# Mutational analysis of a minibinder designed against Cas2

Target, the CRISPR-associated endonuclease Cas2 from Candidatus Nomurabacteria: MKQPYWERATFTELIISHLLSCKSKSLQTKILRNLVEGRDKQKKQAFSQSLYRLKKQGFIKLIKDDIVLDHKKYINAKSTSTYFKKEENTDGVMVMFDIPEEKRKIRDWLRKQLKLWGFIMIQQSVWFGKGKLTDNFKNHLELLGIKKNIKIFSAVKIKI

Starting binder, 82 residues: MTKEELRRLYRLLLEAAQAFSKALGFTEEETKELEKKFGQLYRIYALAERSGLPGKATREVKFEIPGWRFTFEFDFEVEEEE

In silico complex, binder last:
Amino acid sequence: MKQPYWERATFTELIISHLLSCKSKSLQTKILRNLVEGRDKQKKQAFSQSLYRLKKQGFIKLIKDDIVLDHKKYINAKSTSTYFKKEENTDGVMVMFDIPEEKRKIRDWLRKQLKLWGFIMIQQSVWFGKGKLTDNFKNHLELLGIKKNIKIFSAVKIKI
Amino acid sequence: MTKEELRRLYRLLLEAAQAFSKALGFTEEETKELEKKFGQLYRIYALAERSGLPGKATREVKFEIPGWRFTFEFDFEVEEEE
Repeated sequence: MKQPYWERATFTELIISHLLSCKSKSLQTKILRNLVEGRDKQKKQAFSQSLYRLKKQGFIKLIKDDIVLDHKKYINAKSTSTYFKKEENTDGVMVMFDIPEEKRKIRDWLRKQLKLWGFIMIQQSVWFGKGKLTDNFKNHLELLGIKKNIKIFSAVKIKI
Repeated sequence: MTKEELRRLYRLLLEAAQAFSKALGFTEEETKELEKKFGQLYRIYALAERSGLPGKATREVKFEIPGWRFTFEFDFEVEEEE
């Protein structure tokens, strides 16, 4: 039996996952706390520490009772150095996805990330780029609950 | 995996072959060879899923056409019977 990603994810990862899965631009702090703390009550202080760390890094803003994710800053911070290694000469990668509409915010994040990495759209939901997707990216897809919706193909030019 | 899911995977693999051909500028003959190789992947995927132990597993399949090596990495889950 596989272990769901939320049982092995950090509080930081859970916070980001819920903010990306939420249809609204913000999520109330008490709602997010209940969603995250309800999974592991032994780690009650971890939510506050994770929230503070994300705020200090500039990834979230606390506005009144709401938490707002800075999508651009989060995407840029997770760009080429963490999720994608740009390699111009030998490696190509194709990403194909069929992400359901209820996860539109995650789908939009994926599109913006691929665009930032210089992928080109070959056809709807099929993107090609030169480089390699890292294990960190693949683990992040699992955390977001979309790994099964994505197929990744690599192509390497070989001589003769 | 159901017959419908396998057919969807087969169609996806053919679309991938066509997309690679477009992105890399393959000839029609190279495209047909790539489609043939990608089409064979779904049978390998189905056999690996059926023969695996219950649980999550990752498989990597590599194949070549002249001038290119392709790698398809996929995850699958084999559920235990209840």

In the starting model, the binder's first helix lay across a hydrophobic sheet formed by target Met94, Met96, Phe128 and Phe153. Its second strand paired with the target's edge strand around Ser154 and Val156, near Lys138 and Lys147. Below, residues numbered 90 or higher belong to the target, and all others to the binder.

All structures and binding changes were computed from modelled interfaces, and none was measured. Each variant was compared with the parent sequence, the best design up to that point.

## 1. Ala16Tyr/Lys56His/Thr71Met

Ala16Tyr/Lys56His/Thr71Met was predicted to bind more weakly. In the first strand, His56 lost the lysine's salt bridge to target Glu142, while Met71 kept the second strand's backbone hydrogen bond to Ser154. Tyr16 touched Met96 and Phe153 as alanine had, but its helix neighbours Leu12 and Leu13 lost contact with those residues, suggesting crowding.

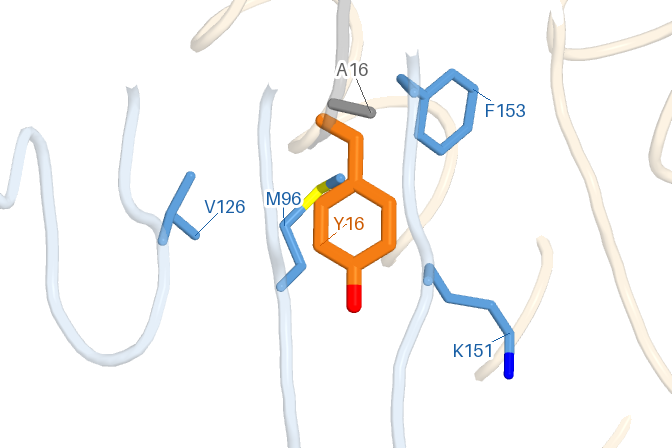
Ala16Tyr near Met96 and Phe153, with the old side chain gray, the new one orange and target residues blue. In every panel, a dashed line is a polar contact in that particular model; some don't hold up in repeat predictions, and the text doesn't count them.

## 2. Phe20Glu/Arg69Gln

Predicted binding was far weaker for Phe20Glu/Arg69Gln, and the complex could not be modelled reliably. Phe20, in the first helix, had packed against target Met94, Phe128, Phe153 and Ala155, a nonpolar setting ill suited to a carboxylate. Arg69, in the second strand, had rested on Ile158.

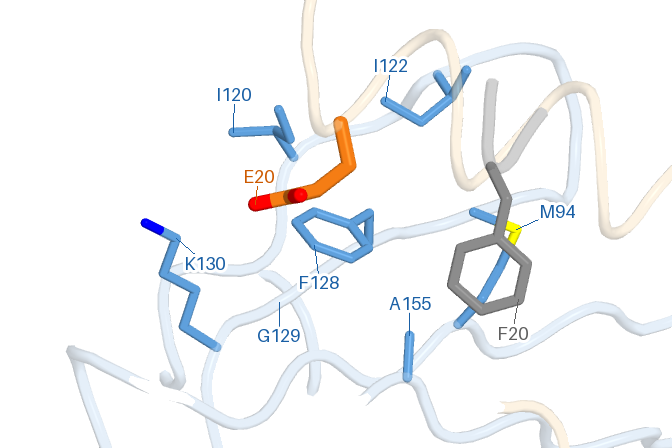
Phe20Glu, laid onto the parent's pose, near target Met94, Phe128 and Ala155.

## 3. Ala23Gly/Glu64Lys

Ala23Gly/Glu64Lys was expected to hurt binding. Without alanine's methyl group, Gly23 only grazed target Phe128, and glycine may also have destabilized the first helix. Lys64, in the first strand, retained the contact with Ile158, but Lys56 now sat near the like-charged Lys148.

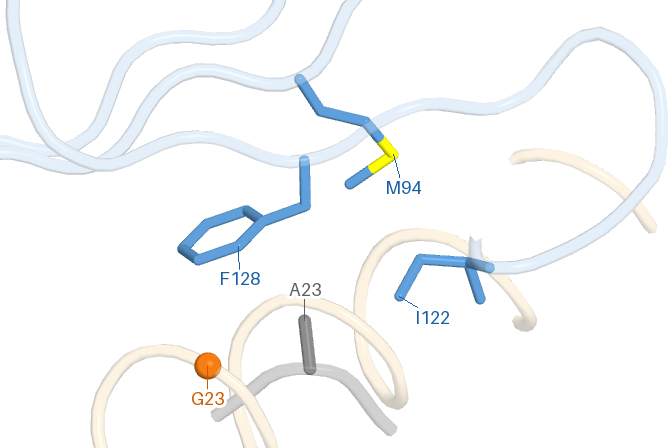
Ala23Gly beside target Met94, Ile122 and Phe128.

## 4. Phe20Thr/Lys22Arg/Glu73His

Phe20Thr/Lys22Arg/Glu73His was expected to be a far weaker binder, and no dependable pose emerged. Threonine was probably too small and polar to replace the Phe20 ring. The variant also removed the second-strand acid that had paired with target Lys138 and altered the helix residue resting on Ile122.

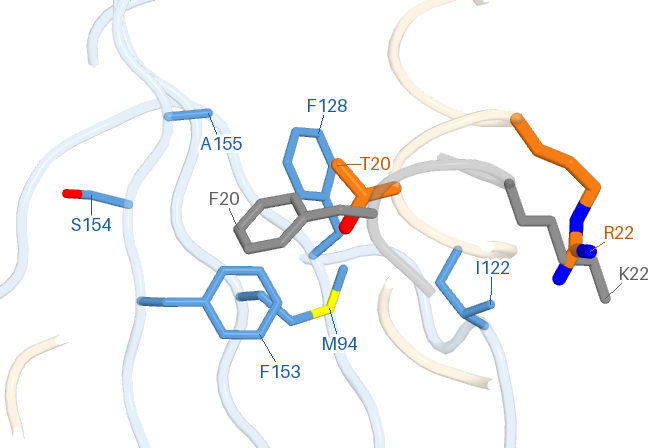
Phe20Thr/Lys22Arg near target Met94, Ile122, Phe128 and Phe153.

## 5. Ala19Val/Leu24Gln/Phe72Tyr

Ala19Val/Leu24Gln/Phe72Tyr was predicted to be strongly deleterious, leaving the binder's placement uncertain. In the first helix, Ala19 had touched target Met94 and Leu24 had touched Phe128, while Phe72 in the second strand had met Lys151 and Phe153. Added bulk or polarity at these packing sites may have been responsible.

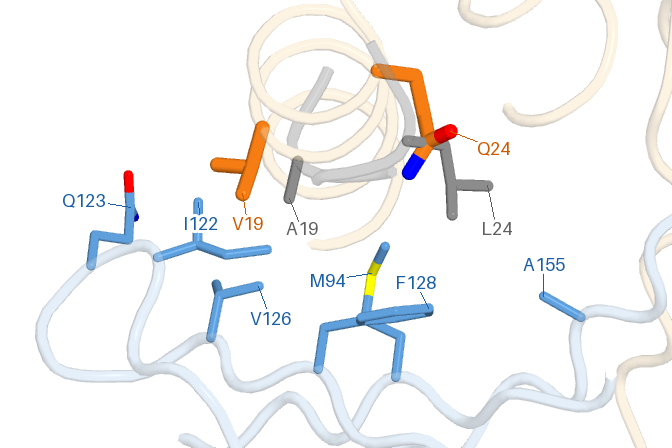
Ala19Val/Leu24Gln near target Met94, Ile122 and Phe128.

## 6. Phe20Val/Trp68Glu/Thr71Asn

Phe20Val/Trp68Glu/Thr71Asn was predicted to bind far more weakly, with no reliable model of the complex. It removed both the Phe20 ring and the second-strand indole that had covered target Ala155, Val156 and Lys157, probably sacrificing much nonpolar packing. Thr71 had bonded through its backbone, which asparagine could in principle also do.

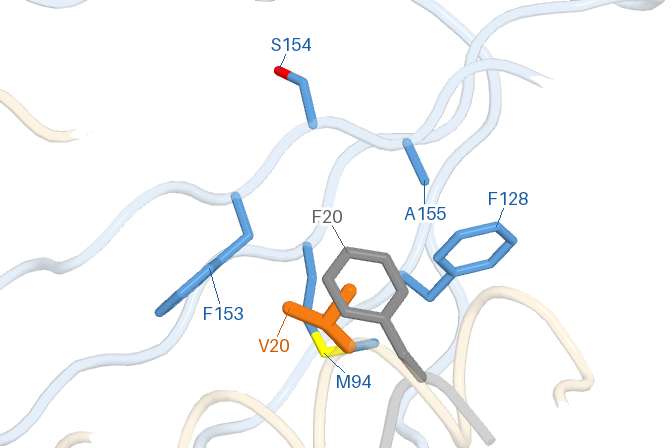
Phe20Val, laid onto the parent's pose, near target Met94, Phe128 and Phe153.

## 7. Glu64His/Phe70Leu/Glu77Met

Glu64His/Phe70Leu/Glu77Met gave weaker predicted binding. His64 only brushed target Ile158, against which glutamate had packed, and Ala19 lost Met94. In the second strand, Leu70 still reached Ala155, and position 77 had no consistent target contact before or after. Looser packing may have outweighed a new backbone hydrogen bond from Glu73 to Ile152.

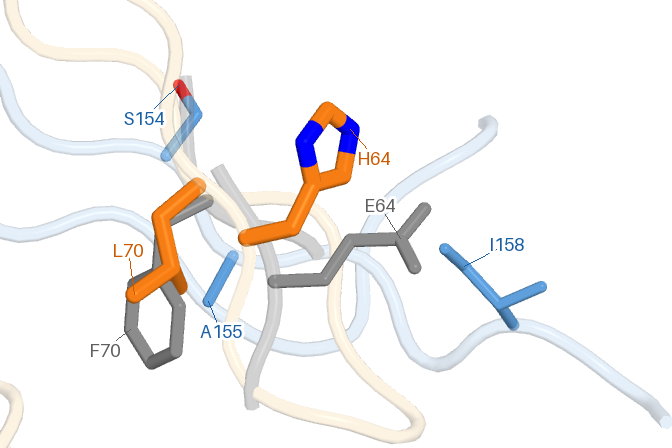
Glu64His/Phe70Leu beside target Ser154, Ala155 and Ile158.

## 8. Thr58Asp/Asp75Tyr

Thr58Asp/Asp75Tyr was expected to be a far stronger binder and became the parent sequence. The salt bridge to target Lys147 moved from Asp75 in the second strand to Asp58 in the first, where threonine had made no lasting contact. Tyr75 packed against Lys147 and Lys148. The pair probably satisfied both parts of lysine, with an acid for its charge and a ring for its aliphatic stem.

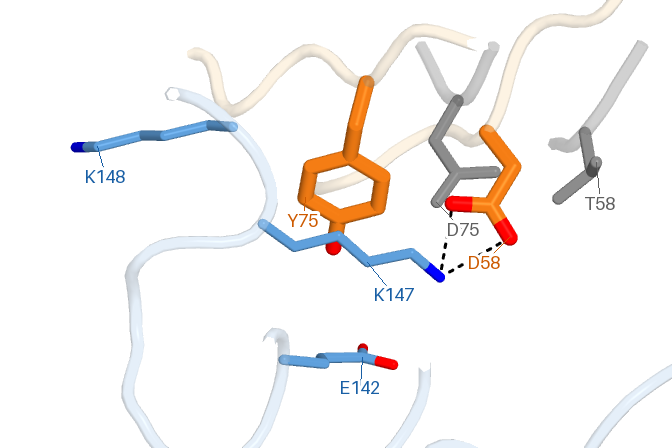
Thr58Asp/Asp75Tyr with target Glu142, Lys147 and Lys148.

## 9. Ala23Ile/Trp68Tyr

Ala23Ile/Trp68Tyr was predicted to be deleterious. Ile23 packed against target Phe128, as alanine had. Tyr68 touched Asp91 and Lys157 but no longer Ala155 or Val156, suggesting that the smaller ring covered the edge strand less well than tryptophan.

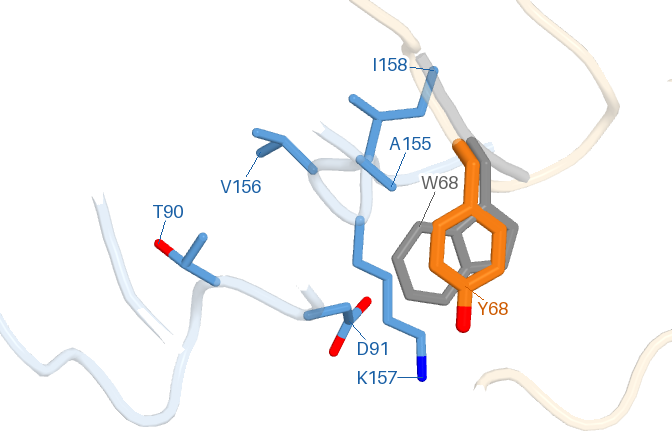
Trp68Tyr near target Asp91, Ala155, Val156 and Lys157.

## 10. Leu9Trp/Ala23Ile/Phe76Val

Predicted binding was stronger with Leu9Trp/Ala23Ile/Phe76Val, which was carried forward as the parent sequence. Leu9, in the first helix, had touched only target Lys151, whereas Trp9 also reached Met96, Phe97, Asp98, Asn149 and Ile150. Neighbouring Arg8 gained a salt bridge to Asp98. Ile23 stayed on Phe128, and second-strand position 76 remained off the interface. The broad indole was the likeliest contributor, although it was not tested alone.

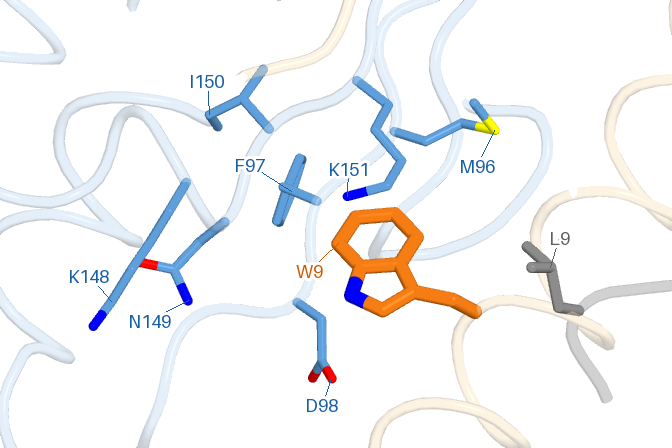
Leu9Trp among target Met96, Phe97, Asp98, Asn149, Ile150 and Lys151.

## 11. Arg8Tyr/Leu12Tyr

The first-helix pair Arg8Tyr/Leu12Tyr was expected to hurt binding. Uncharged Tyr8 lost the salt bridge to target Asp98 and scarcely reached that residue. Tyr12 packed against Met96 more firmly than leucine had, but Trp9 lost Ile150, so the added ring may have displaced its neighbour.

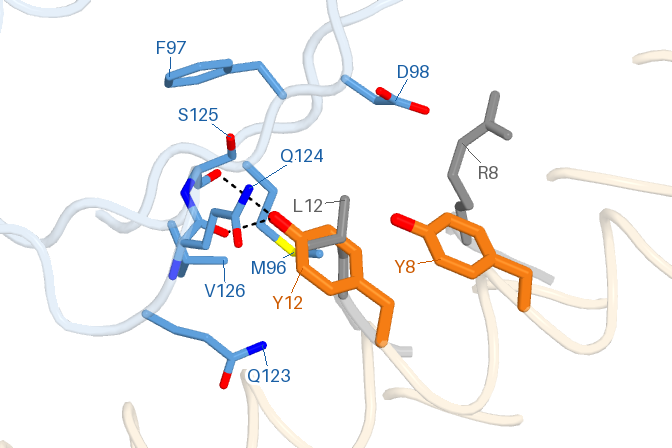
Arg8Tyr/Leu12Tyr near target Met96, Asp98 and Val126.

## 12. Phe38Ile/Asp58Glu/Trp68Glu

Phe38Ile/Asp58Glu/Trp68Glu was expected to be a far weaker binder and could not be placed on the target with confidence. It removed the second-helix ring that had contacted target Phe153, lengthened the acid paired with Lys147, and replaced Trp68. As in variant 6, glutamate was probably a poor substitute for that indole.

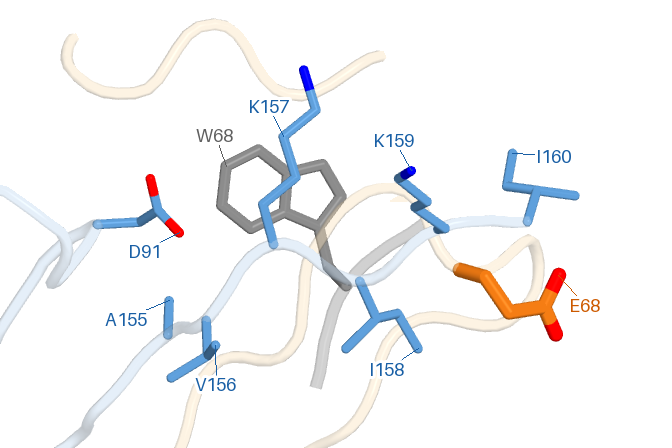
Trp68Glu, laid onto the parent's pose, near target Asp91, Ala155, Val156 and Lys157.

## 13. Leu12Glu/Phe72Leu

For Leu12Glu/Phe72Leu, predicted binding was far weaker. Glu12 packed against target Met96 but brought a negative charge close to Asp98, and Trp9 lost Met96 and Phe97. Leu72 kept Phe153 but lost Lys151. Both repulsion and reduced packing plausibly contributed.

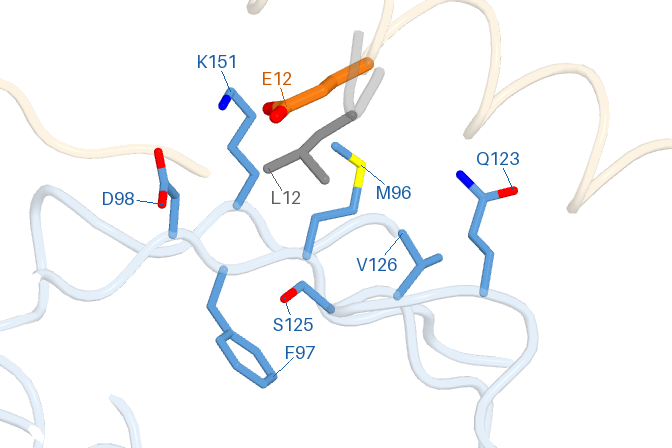
Leu12Glu near target Met96, Phe97 and Asp98.

## 14. Trp9Gln/Phe20Ile/Leu41Trp

Trp9Gln/Phe20Ile/Leu41Trp was predicted to be strongly deleterious. Gln9 exchanged the indole's extensive packing for a hydrogen bond to target Lys151, and Ile20 fell short of Ala155. In the second helix, Trp41 contacted Lys151 where leucine had contacted Phe153. The new contacts apparently could not replace the lost aromatic packing.

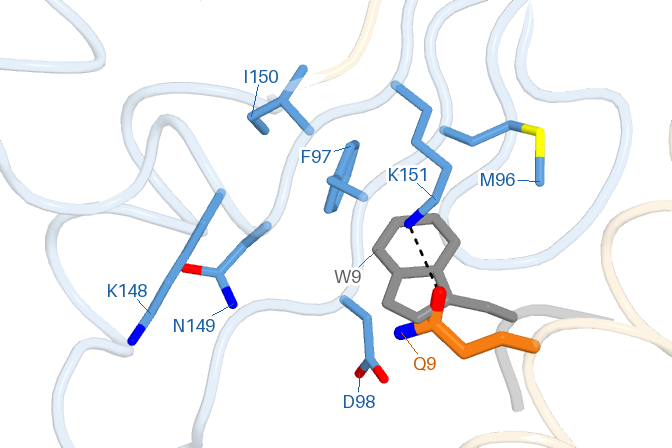
Trp9Gln near target Met96, Phe97, Asp98 and Lys151.

## 15. Phe20Tyr/Leu24Ile/Pro66Phe

Phe20Tyr/Leu24Ile/Pro66Phe was predicted to be neutral and was not retained. Tyr20 preserved the ring's packing and added a hydrogen bond to the backbone of target Phe153, suggesting that either aromatic residue fitted. Leu24 and the loop residue Pro66 had made only marginal contacts, and their replacements made no persistent ones.

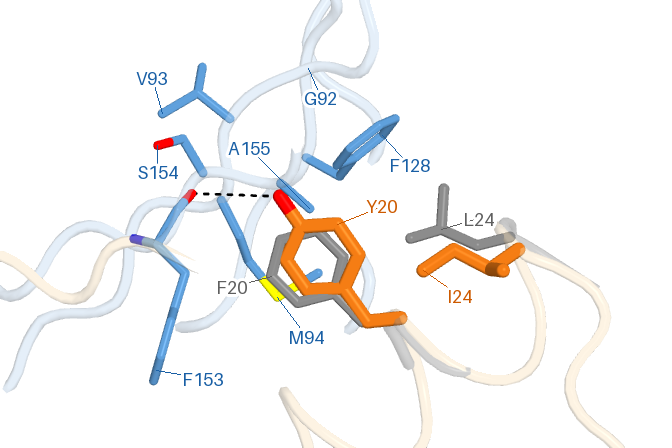
Phe20Tyr/Leu24Ile near target Met94, Phe128, Phe153 and Ala155.

## 16. Leu13Ile/Leu41Ala

Leu13Ile/Leu41Ala was predicted to bind more tightly and became the parent sequence. Both helix positions kept contact with target Phe153, although Ile13 lost Met96. Phe63, in the first strand, now reached Phe153, and Phe20 extended to Gly92 and Val93. Reduced bulk at position 41 may have let the surrounding rings settle closer.

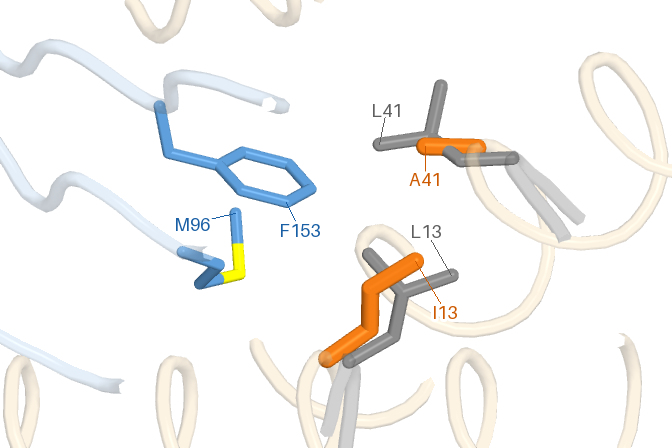
Leu13Ile/Leu41Ala beside target Met96 and Phe153.

## 17. Phe20Leu/Phe38Leu/Glu73Ile

Phe20Leu/Phe38Leu/Glu73Ile was expected to hurt binding greatly. Leu20 lost target Gly92, Val93 and Ala155. Leu38 still touched Phe153, but Ile13 and Ala41 no longer did. Ile73 kept its backbone hydrogen bond and packed against Ile152, yet gave up the salt bridge to Lys138. Hydrophobicity alone appeared insufficient at these sites.

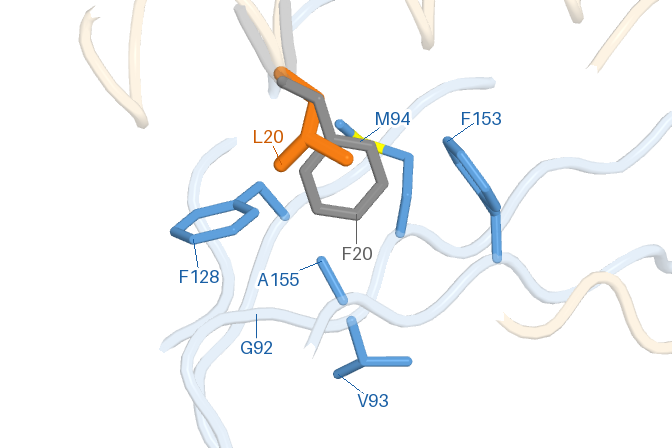
Phe20Leu among target Gly92, Val93, Met94, Phe128, Phe153 and Ala155.

## 18. Phe70Tyr/Phe72Leu

The second-strand pair Phe70Tyr/Phe72Leu was predicted to bind far more weakly. Tyr70 retained target Ala155, while Leu72 again lost Lys151, and Ala41 lost Phe153. The result was consistent with a need for phenylalanine at position 72, though these modest contact changes did not fully explain its size.

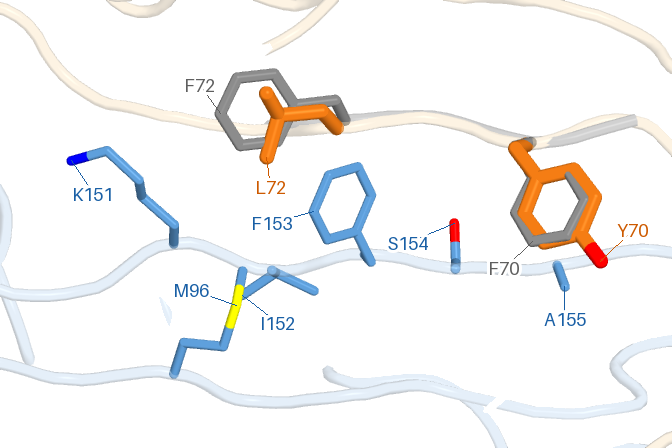
Phe70Tyr/Phe72Leu near target Lys151, Phe153 and Ala155.

## Final design and preferences of the target

The best design was variant 16, which combined Leu9Trp/Leu13Ile/Ala23Ile/Leu41Ala/Thr58Asp/Asp75Tyr/Phe76Val. Its interface was modelled with confidence, and it was predicted to bind far more tightly than the starting binder.

Final sequence: MTKEELRRWYRLILEAAQAFSKILGFTEEETKELEKKFGQAYRIYALAERSGLPGKADREVKFEIPGWRFTFEFYVEVEEEE

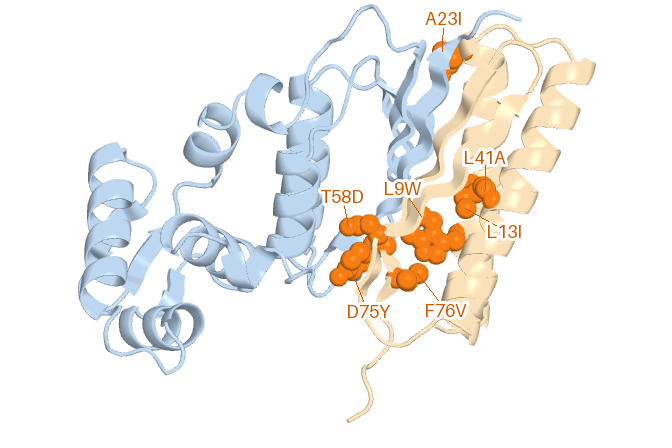
The final complex, with the target pale blue, the binder pale orange and side chains that differ from the start as orange spheres.

The predictions favored a binder that paired its backbone with the target's edge strand from Ile152 to Ile158 and covered the adjacent sheet with aromatic rings. These were phenylalanine or tyrosine at position 20 over Met94, Phe128 and Phe153, tryptophan at 9 between Met96 and Lys151, tryptophan at 68 along Ala155 to Lys157, and phenylalanine at 72 against Lys151 and Phe153. Ile13 and a small Ala41 were favored together around Phe153. At the rim, the preferred arrangement placed Asp58 and Tyr75 against Lys147, Glu73 against Lys138, and Arg8 against Asp98.

Because the mutations came in groups, individual preferences remained inferences. The predictions argued against aliphatic or nonaromatic polar replacements for these rings, bulky residues at positions 12, 16 and 41, glycine at 23, and an acid near target Asp98.